# Reshaping a nanobody against a SPOR domain-containing protein

The starting design is a 124-residue nanobody, modelled against a SPOR domain-containing protein from Roseococcus sp. SYP-B2431. Every structure and binding verdict here is computed, and none has been tested by experiment.

Target sequence: MHRIFLSAMLLLPAAGLAQAQTAVDCAGVLDIGNWSSELSRGYYTNRVDLRNLGQARISVTHSYRGAGAIISPPVVIAPGGFARRELARTQARQAAVALQSATTLTCTAQG

Starting nanobody: QVQLQESGGGLEQAGDSLRLSCAASGLTFSLSAMGWFRQAPGKEREFVAYITAGDGSTYYTNSVKGRFTISRDNAKNTVYLQMNSLKPEDTAVYYCARRSRYGRLRQPSSYDYWGQGTQVTVSS

Folding the sequences together gives this model.
Amino acid sequence: MHRIFLSAMLLLPAAGLAQAQTAVDCAGVLDIGNWSSELSRGYYTNRVDLRNLGQARISVTHSYRGAGAIISPPVVIAPGGFARRELARTQARQAAVALQSATTLTCTAQG
Amino acid sequence: QVQLQESGGGLEQAGDSLRLSCAASGLTFSLSAMGWFRQAPGKEREFVAYITAGDGSTYYTNSVKGRFTISRDNAKNTVYLQMNSLKPEDTAVYYCARRSRYGRLRQPSSYDYWGQGTQVTVSS
């Protein structure tokens, strides 16, 4: 009973102190490129490279419109940091412009 | 309906300073990353300077580092390029641009809105 009370108090303050997040335009804070579609083990692995240009940590989620989409947790990129994201596994090679058009990035700045 | 308008260009002598302005309308300026590019006669448009949305982190091409400063005033929807220690090699039409495409910050193809440009001429 008292351990549940202490846990509830600790969880509540920690949850209330959850990291502040502000929606930002990914194109405004990331360097984005190196769109690739590479054959590996019977399918094409489709990727993009991201670099954080700002001084805040950036949490990034992607959405790929098409068959073979990979659903991944957000990645947190430190200032100046780099991440490579797998977007999809497809049966045919995807041109870079097609990957770009099919991909939506969602960014939040973590305070 | 996004419009970008550069101003402040002119004829200067080597060693002089000049401040360019770019007024923006029809966009959420504080959320936009902005860049300056320049194009000399007979050459391709080249990257000069970039400022991020949010924290205003800045990036420059090597030939202008230490001489040029990009800044922004979100209350006035304006981005600036302070150009000090001007050289004849800085002679070009200067364009401001708004980045909104996924791409490299130094690549013109990452920018979807451009001003009409302002001429800067530097004589020796």

Numbering runs sequentially along each chain, without an antibody scheme. The nanobody's CDR3 loop lies along target strand L30–G33 and reaches target W35 and L105. CDR2 covers the target loop around L53, while binder A33 and A53 meet a short helix at target G28. Each step mutates the best design so far, called the template.

## Step 1: L105->Y

Binder L105 in CDR3 touches target L53 and hydrogen-bonds to target D31 through its backbone. Is tyrosine an upgrade?

Yes, it is a predicted upgrade, and it joins the template. Y105 keeps those contacts and also leans against D31. A ring with a polar tip may suit this border between greasy and charged surface.

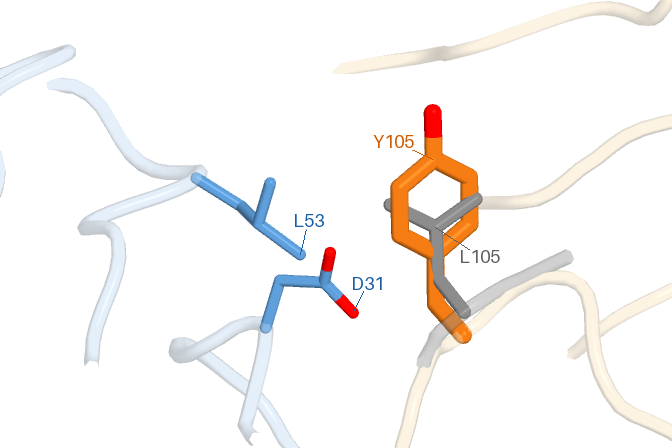
L105->Y beside target D31 and L53, with the old side chain gray, the new one orange and target residues blue. Dashes in these pictures mark polar contacts in a single prediction; the discussion ignores those that don't recur across predictions.

## Step 2: A53->D and R104->H

Binder A53 in CDR2 rests on target G28, with a hydrogen bond between their backbones. Binder R104 in CDR3 forms a salt bridge with target D31 and contacts I32, G33 and N34. How does binding shift with aspartate at 53 and histidine at 104?

Predicted binding shifts sharply downward, and no reliable pose emerges. Burying a charge against G28 could be costly, as could losing the salt bridge, but the two effects cannot be separated.

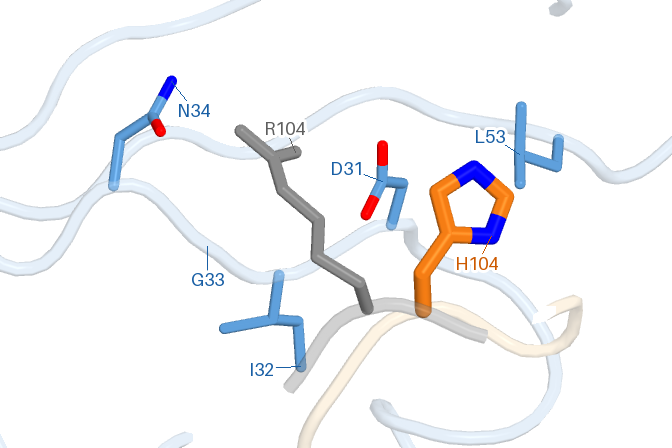
R104->H with target D31, I32, G33, N34 and L53.

## Step 3: G54->L and R104->Y

Binder G54 in CDR2 has no lasting contact, while R104 lies along target D31–N34. What is the verdict on leucine at 54 with tyrosine at 104?

Favorable: predicted binding is stronger, and both enter the template. L54 reaches target V24. Y104 covers target D31 and G33 and hydrogen-bonds to the N34 backbone, while binder R99 takes over the salt bridge to D31. Added nonpolar contact probably helps, though neither mutation can claim the gain alone.

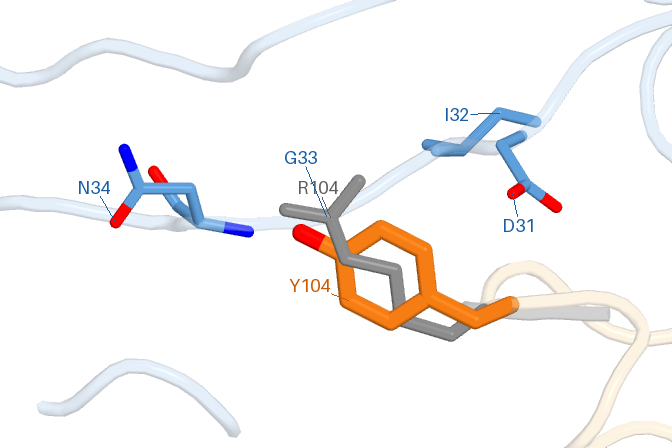
R104->Y along target D31, I32, G33 and N34.

## Step 4: Y104->W

Binder Y104 sits over target D31 and G33 and bonds to the N34 backbone. How would tryptophan change the interaction?

It likely would not change the predicted strength, so the template keeps tyrosine. W104 spreads across target D31–N34 and pairs backbones with I32, but loses the bond to N34. Glycine leaves the strand open at G33, and either broad ring seems able to cover it.

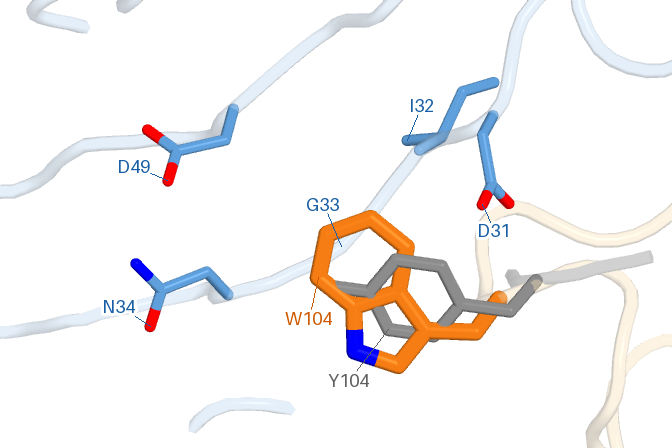
Y104->W with target D31–N34 and D49.

## Step 5: R99->Y

Binder R99 in CDR3 touches target A27, hydrogen-bonds to the A27 and L30 backbones, and pairs with D31. Can tyrosine go here without a loss of binding?

No, predicted binding drops steeply, and the variant finds no convincing placement. Tyrosine probably cannot replace arginine's positive charge and ability to donate hydrogen bonds in several directions.

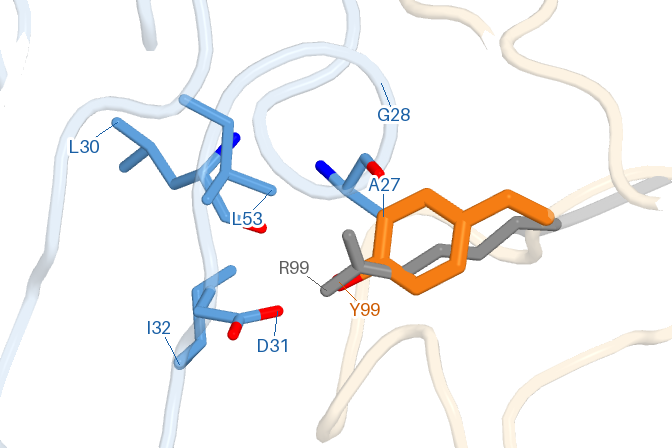
R99->Y, overlaid on the template's pose, near target A27, L30 and D31.

## Step 6: D55->F and Y102->W

Binder D55 in CDR2 lies against target G54 and Q55 and bonds to the Q55 and A56 backbones. Binder Y102 in CDR3 nestles among target I32, W35, Q100 and L105. Are phenylalanine at 55 and tryptophan at 102 an upgrade?

No, they are a large predicted downgrade. The nanobody docks differently, with F55 against target D31–N34, D49 and F82, and W102 only grazing target Q55. Lost hydrogen bonds at 55 or crowding at 102 could each be responsible.

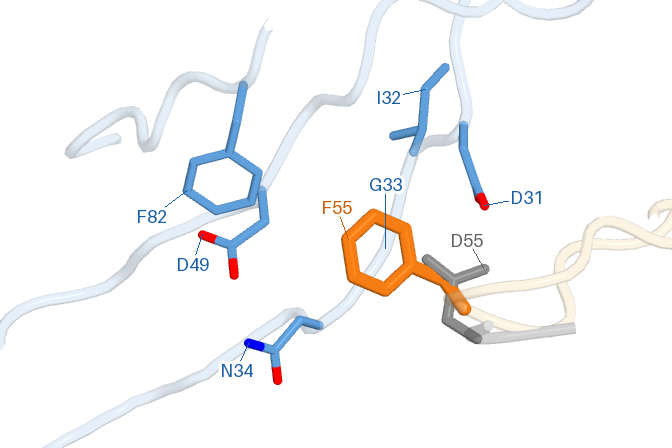
D55->F near target D31–N34, D49 and F82, with the old binder overlaid on the new pose.

## Step 7: Y102->F

Besides filling that patch, binder Y102 hydrogen-bonds to target Q100 and the backbone of target L105. How does binding shift with phenylalanine?

It shifts upward in the prediction, and F102 joins the template. The ring still meets target I32, W35 and Q100, without those bonds. Elsewhere, binder L31 reaches target D25, binder L54 reaches target V29, and binder R101 bonds to the target T103 backbone. Removing the hydroxyl may let the ring settle better into a largely nonpolar site.

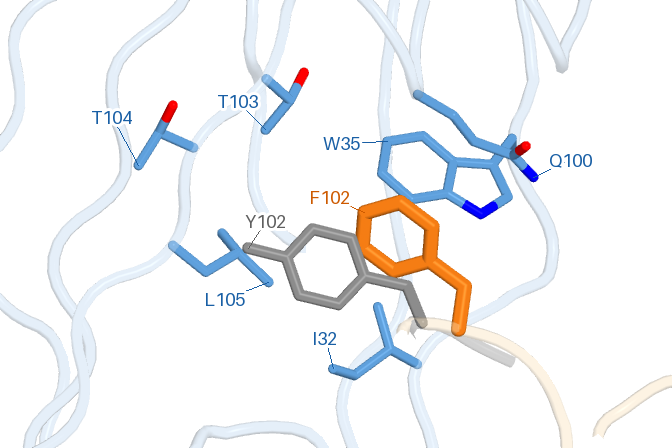
Y102->F among target I32, W35, Q100 and T103–L105.

## Step 8: Y104->N

Binder Y104 covers target D31 and G33 and bonds to the N34 backbone. What is the verdict on asparagine?

Strongly unfavorable: predicted binding is much weaker. N104 only brushes D31, and the contacts with target D25 and V29 disappear. Since tryptophan is tolerated, asparagine probably offers too little surface to cover the strand.

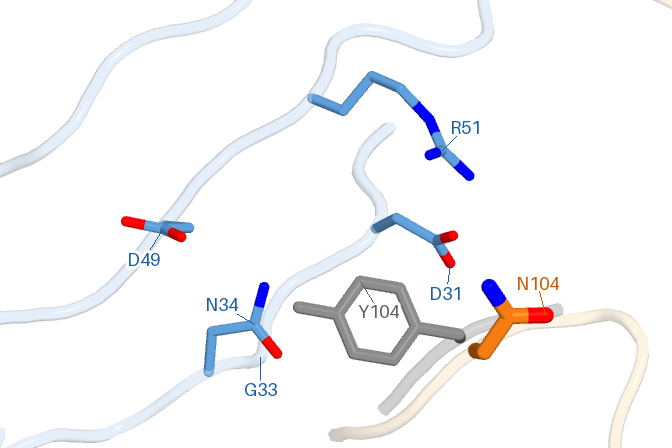
Y104->N near target D31, G33, N34, D49 and R51.

## Step 9: F102->T and Y105->M

Binder F102 touches target I32, W35 and Q100, while binder Y105 meets target L53 and D31. How would threonine at 102 and methionine at 105 change the interaction?

They would weaken it greatly, by prediction. T102 retains I32 and W35 but loses Q100, and M105 keeps the same partners as tyrosine. Contacts with target D25, V29 and T103 also go. Smaller side chains may fill these sites poorly, but their shares of the loss are unknown.

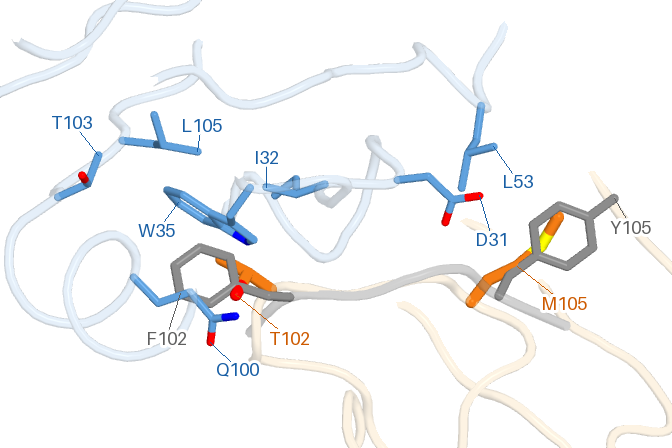
F102->T and Y105->M with target D31, I32, W35, L53 and Q100.

## Step 10: A33->T

Binder A33 in CDR1 sits against target G28. Can threonine replace it without costing binding?

No, predicted binding falls heavily, with no dependable pose. Glycine allows a very close approach to the helix, so even a small branched side chain may push the partners apart.

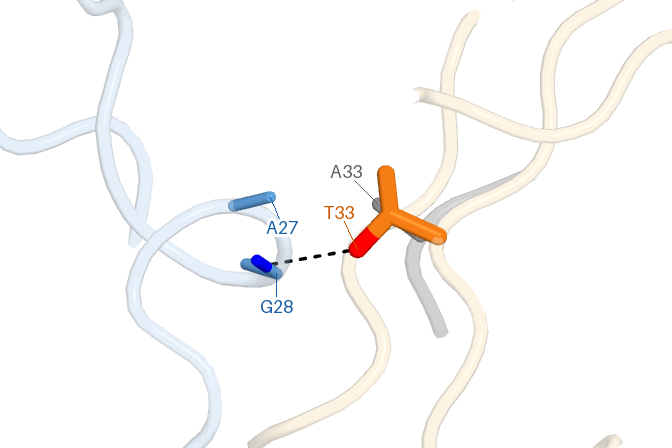
A33->T beside target A27 and G28.

## Step 11: Y50->W

Binder Y50 in CDR2 rests against target L53. Is tryptophan an upgrade?

No, it is a predicted downgrade. W50 still touches L53, and some contacts appear elsewhere, but those with target D25, V29 and T103 vanish. The larger ring may nudge the nanobody out of its best position.

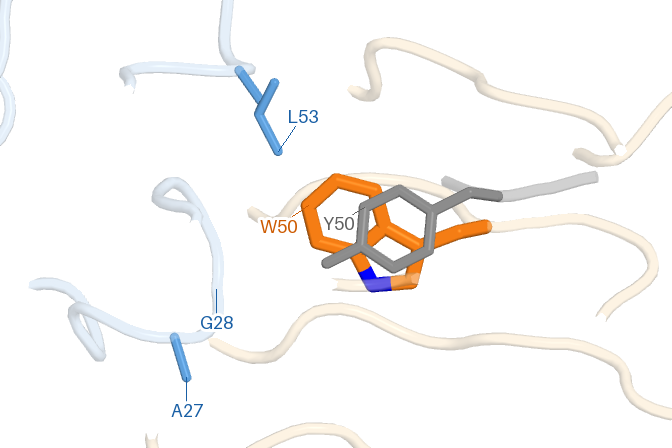
Y50->W near target A27, G28 and L53.

## Step 12: Y105->F

Binder Y105 touches target L53 and bonds to target D31 through its backbone. How does binding shift with phenylalanine?

Predicted binding shifts downward. F105 makes the same contacts, so they do not explain the loss. The hydroxyl seems useful here, perhaps because the surroundings are partly polar.

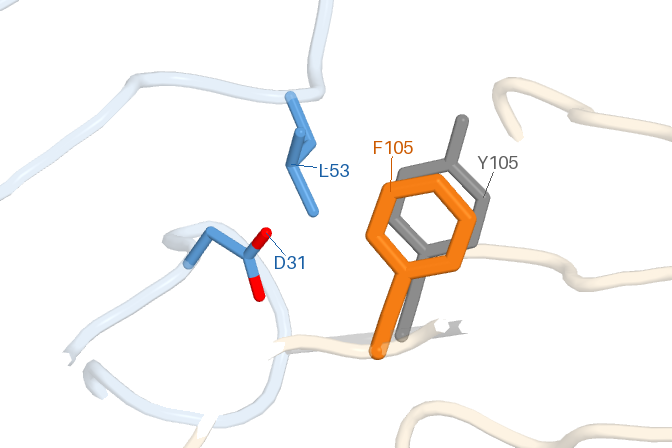
Y105->F beside target D31 and L53.

## Step 13: T52->M

Binder T52 in CDR2 also lies against target L53. What is the verdict on methionine?

Very unfavorable: modelled binding is far weaker. M52 adds contacts with target V29 and G54, but neighboring binder A53 loses both its contact and its backbone bond with target G28. The longer side chain probably props the loop away from the helix.

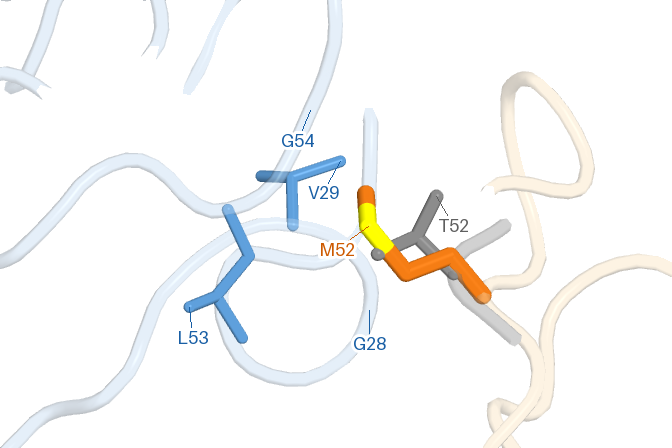
T52->M among target G28, V29, L53 and G54.

## Step 14: F102->Y and Y105->L

Binder F102 meets target I32, W35 and Q100, and binder Y105 meets target L53 and D31. How would restoring both starting residues change the interaction?

It would weaken predicted binding considerably. Y102 regains its bond to the target L105 backbone, and the restored leucine touches L53 and D31, but contacts with target D25 and T103 are lost. This agrees with steps 1 and 7, and shows that extra hydrogen bonds need not mean a better fit.

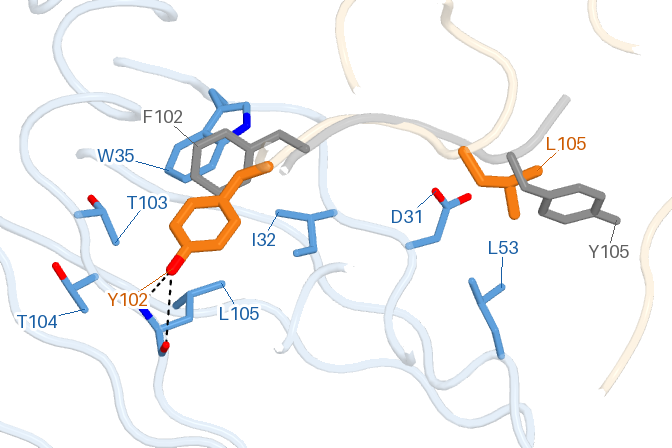
F102->Y and Y105->L with target D31, I32, W35, L53 and T103–L105.

## Step 15: Y50->H

Binder Y50 leans on target L53. Can histidine go here without a loss of binding?

Yes, predicted binding holds about steady, though the template keeps tyrosine. H50 only skims L53, and binder R99 loses contact with target A27. Position 50 seems to tolerate a smaller ring more readily than a larger one.

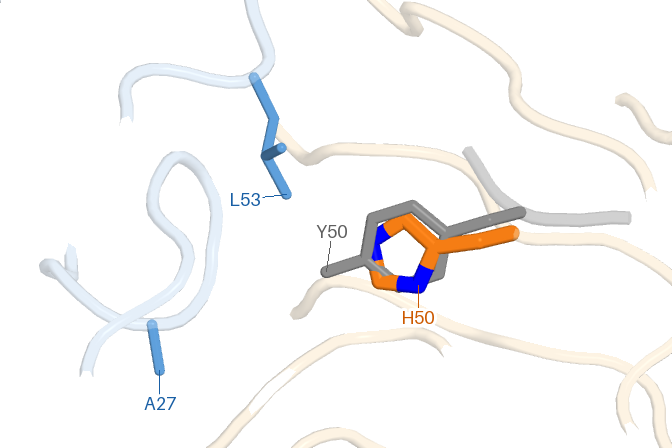
Y50->H near target A27 and L53.

## Step 16: D55->S

Binder D55 touches target G54 and Q55 and bonds to the Q55 and A56 backbones. Is serine an upgrade?

No, it is a major predicted downgrade, leaving no trustworthy pose. A carboxylate can accept hydrogen bonds from neighboring backbone amides, a grip that the shorter, neutral serine probably cannot reproduce.

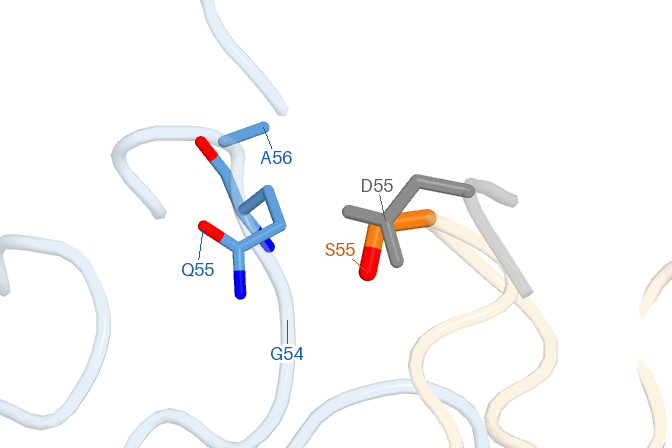
D55->S, overlaid on the template's pose, beside target G54, Q55 and A56.

## What this target wants

The best design comes from step 7 and carries G54->L, Y102->F, R104->Y and L105->Y. It is predicted to bind far better than the start, with a confidently modelled interface.

Final nanobody: QVQLQESGGGLEQAGDSLRLSCAASGLTFSLSAMGWFRQAPGKEREFVAYITALDGSTYYTNSVKGRFTISRDNAKNTVYLQMNSLKPEDTAVYYCARRSRFGYYRQPSSYDYWGQGTQVTVSS

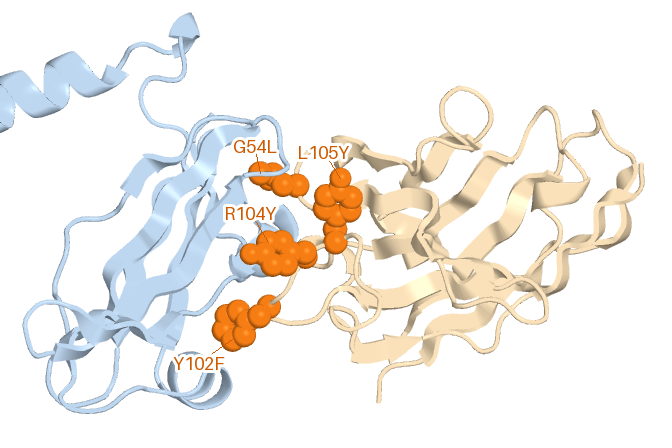
The final complex, with the target pale blue, the binder pale orange and the mutated side chains as orange spheres.

The predictions favor an aromatic CDR3 along the target's strand: phenylalanine at binder 102 against target I32 and W35, tyrosine or tryptophan at 104 over target G33, and tyrosine at 105 beside target L53. Leucine at binder 54 fits against target V24 and V29, although it is never tested alone.

They also favor keeping the polar anchors, binder R99 at target D31 and binder D55 at the backbone of target Q55 and A56. Small residues suit binder 33 and probably 53, where the nanobody presses close to target G28. The changes to avoid are added bulk at binder 33, 50 or 52, a small polar residue at 104, and removal of either anchor.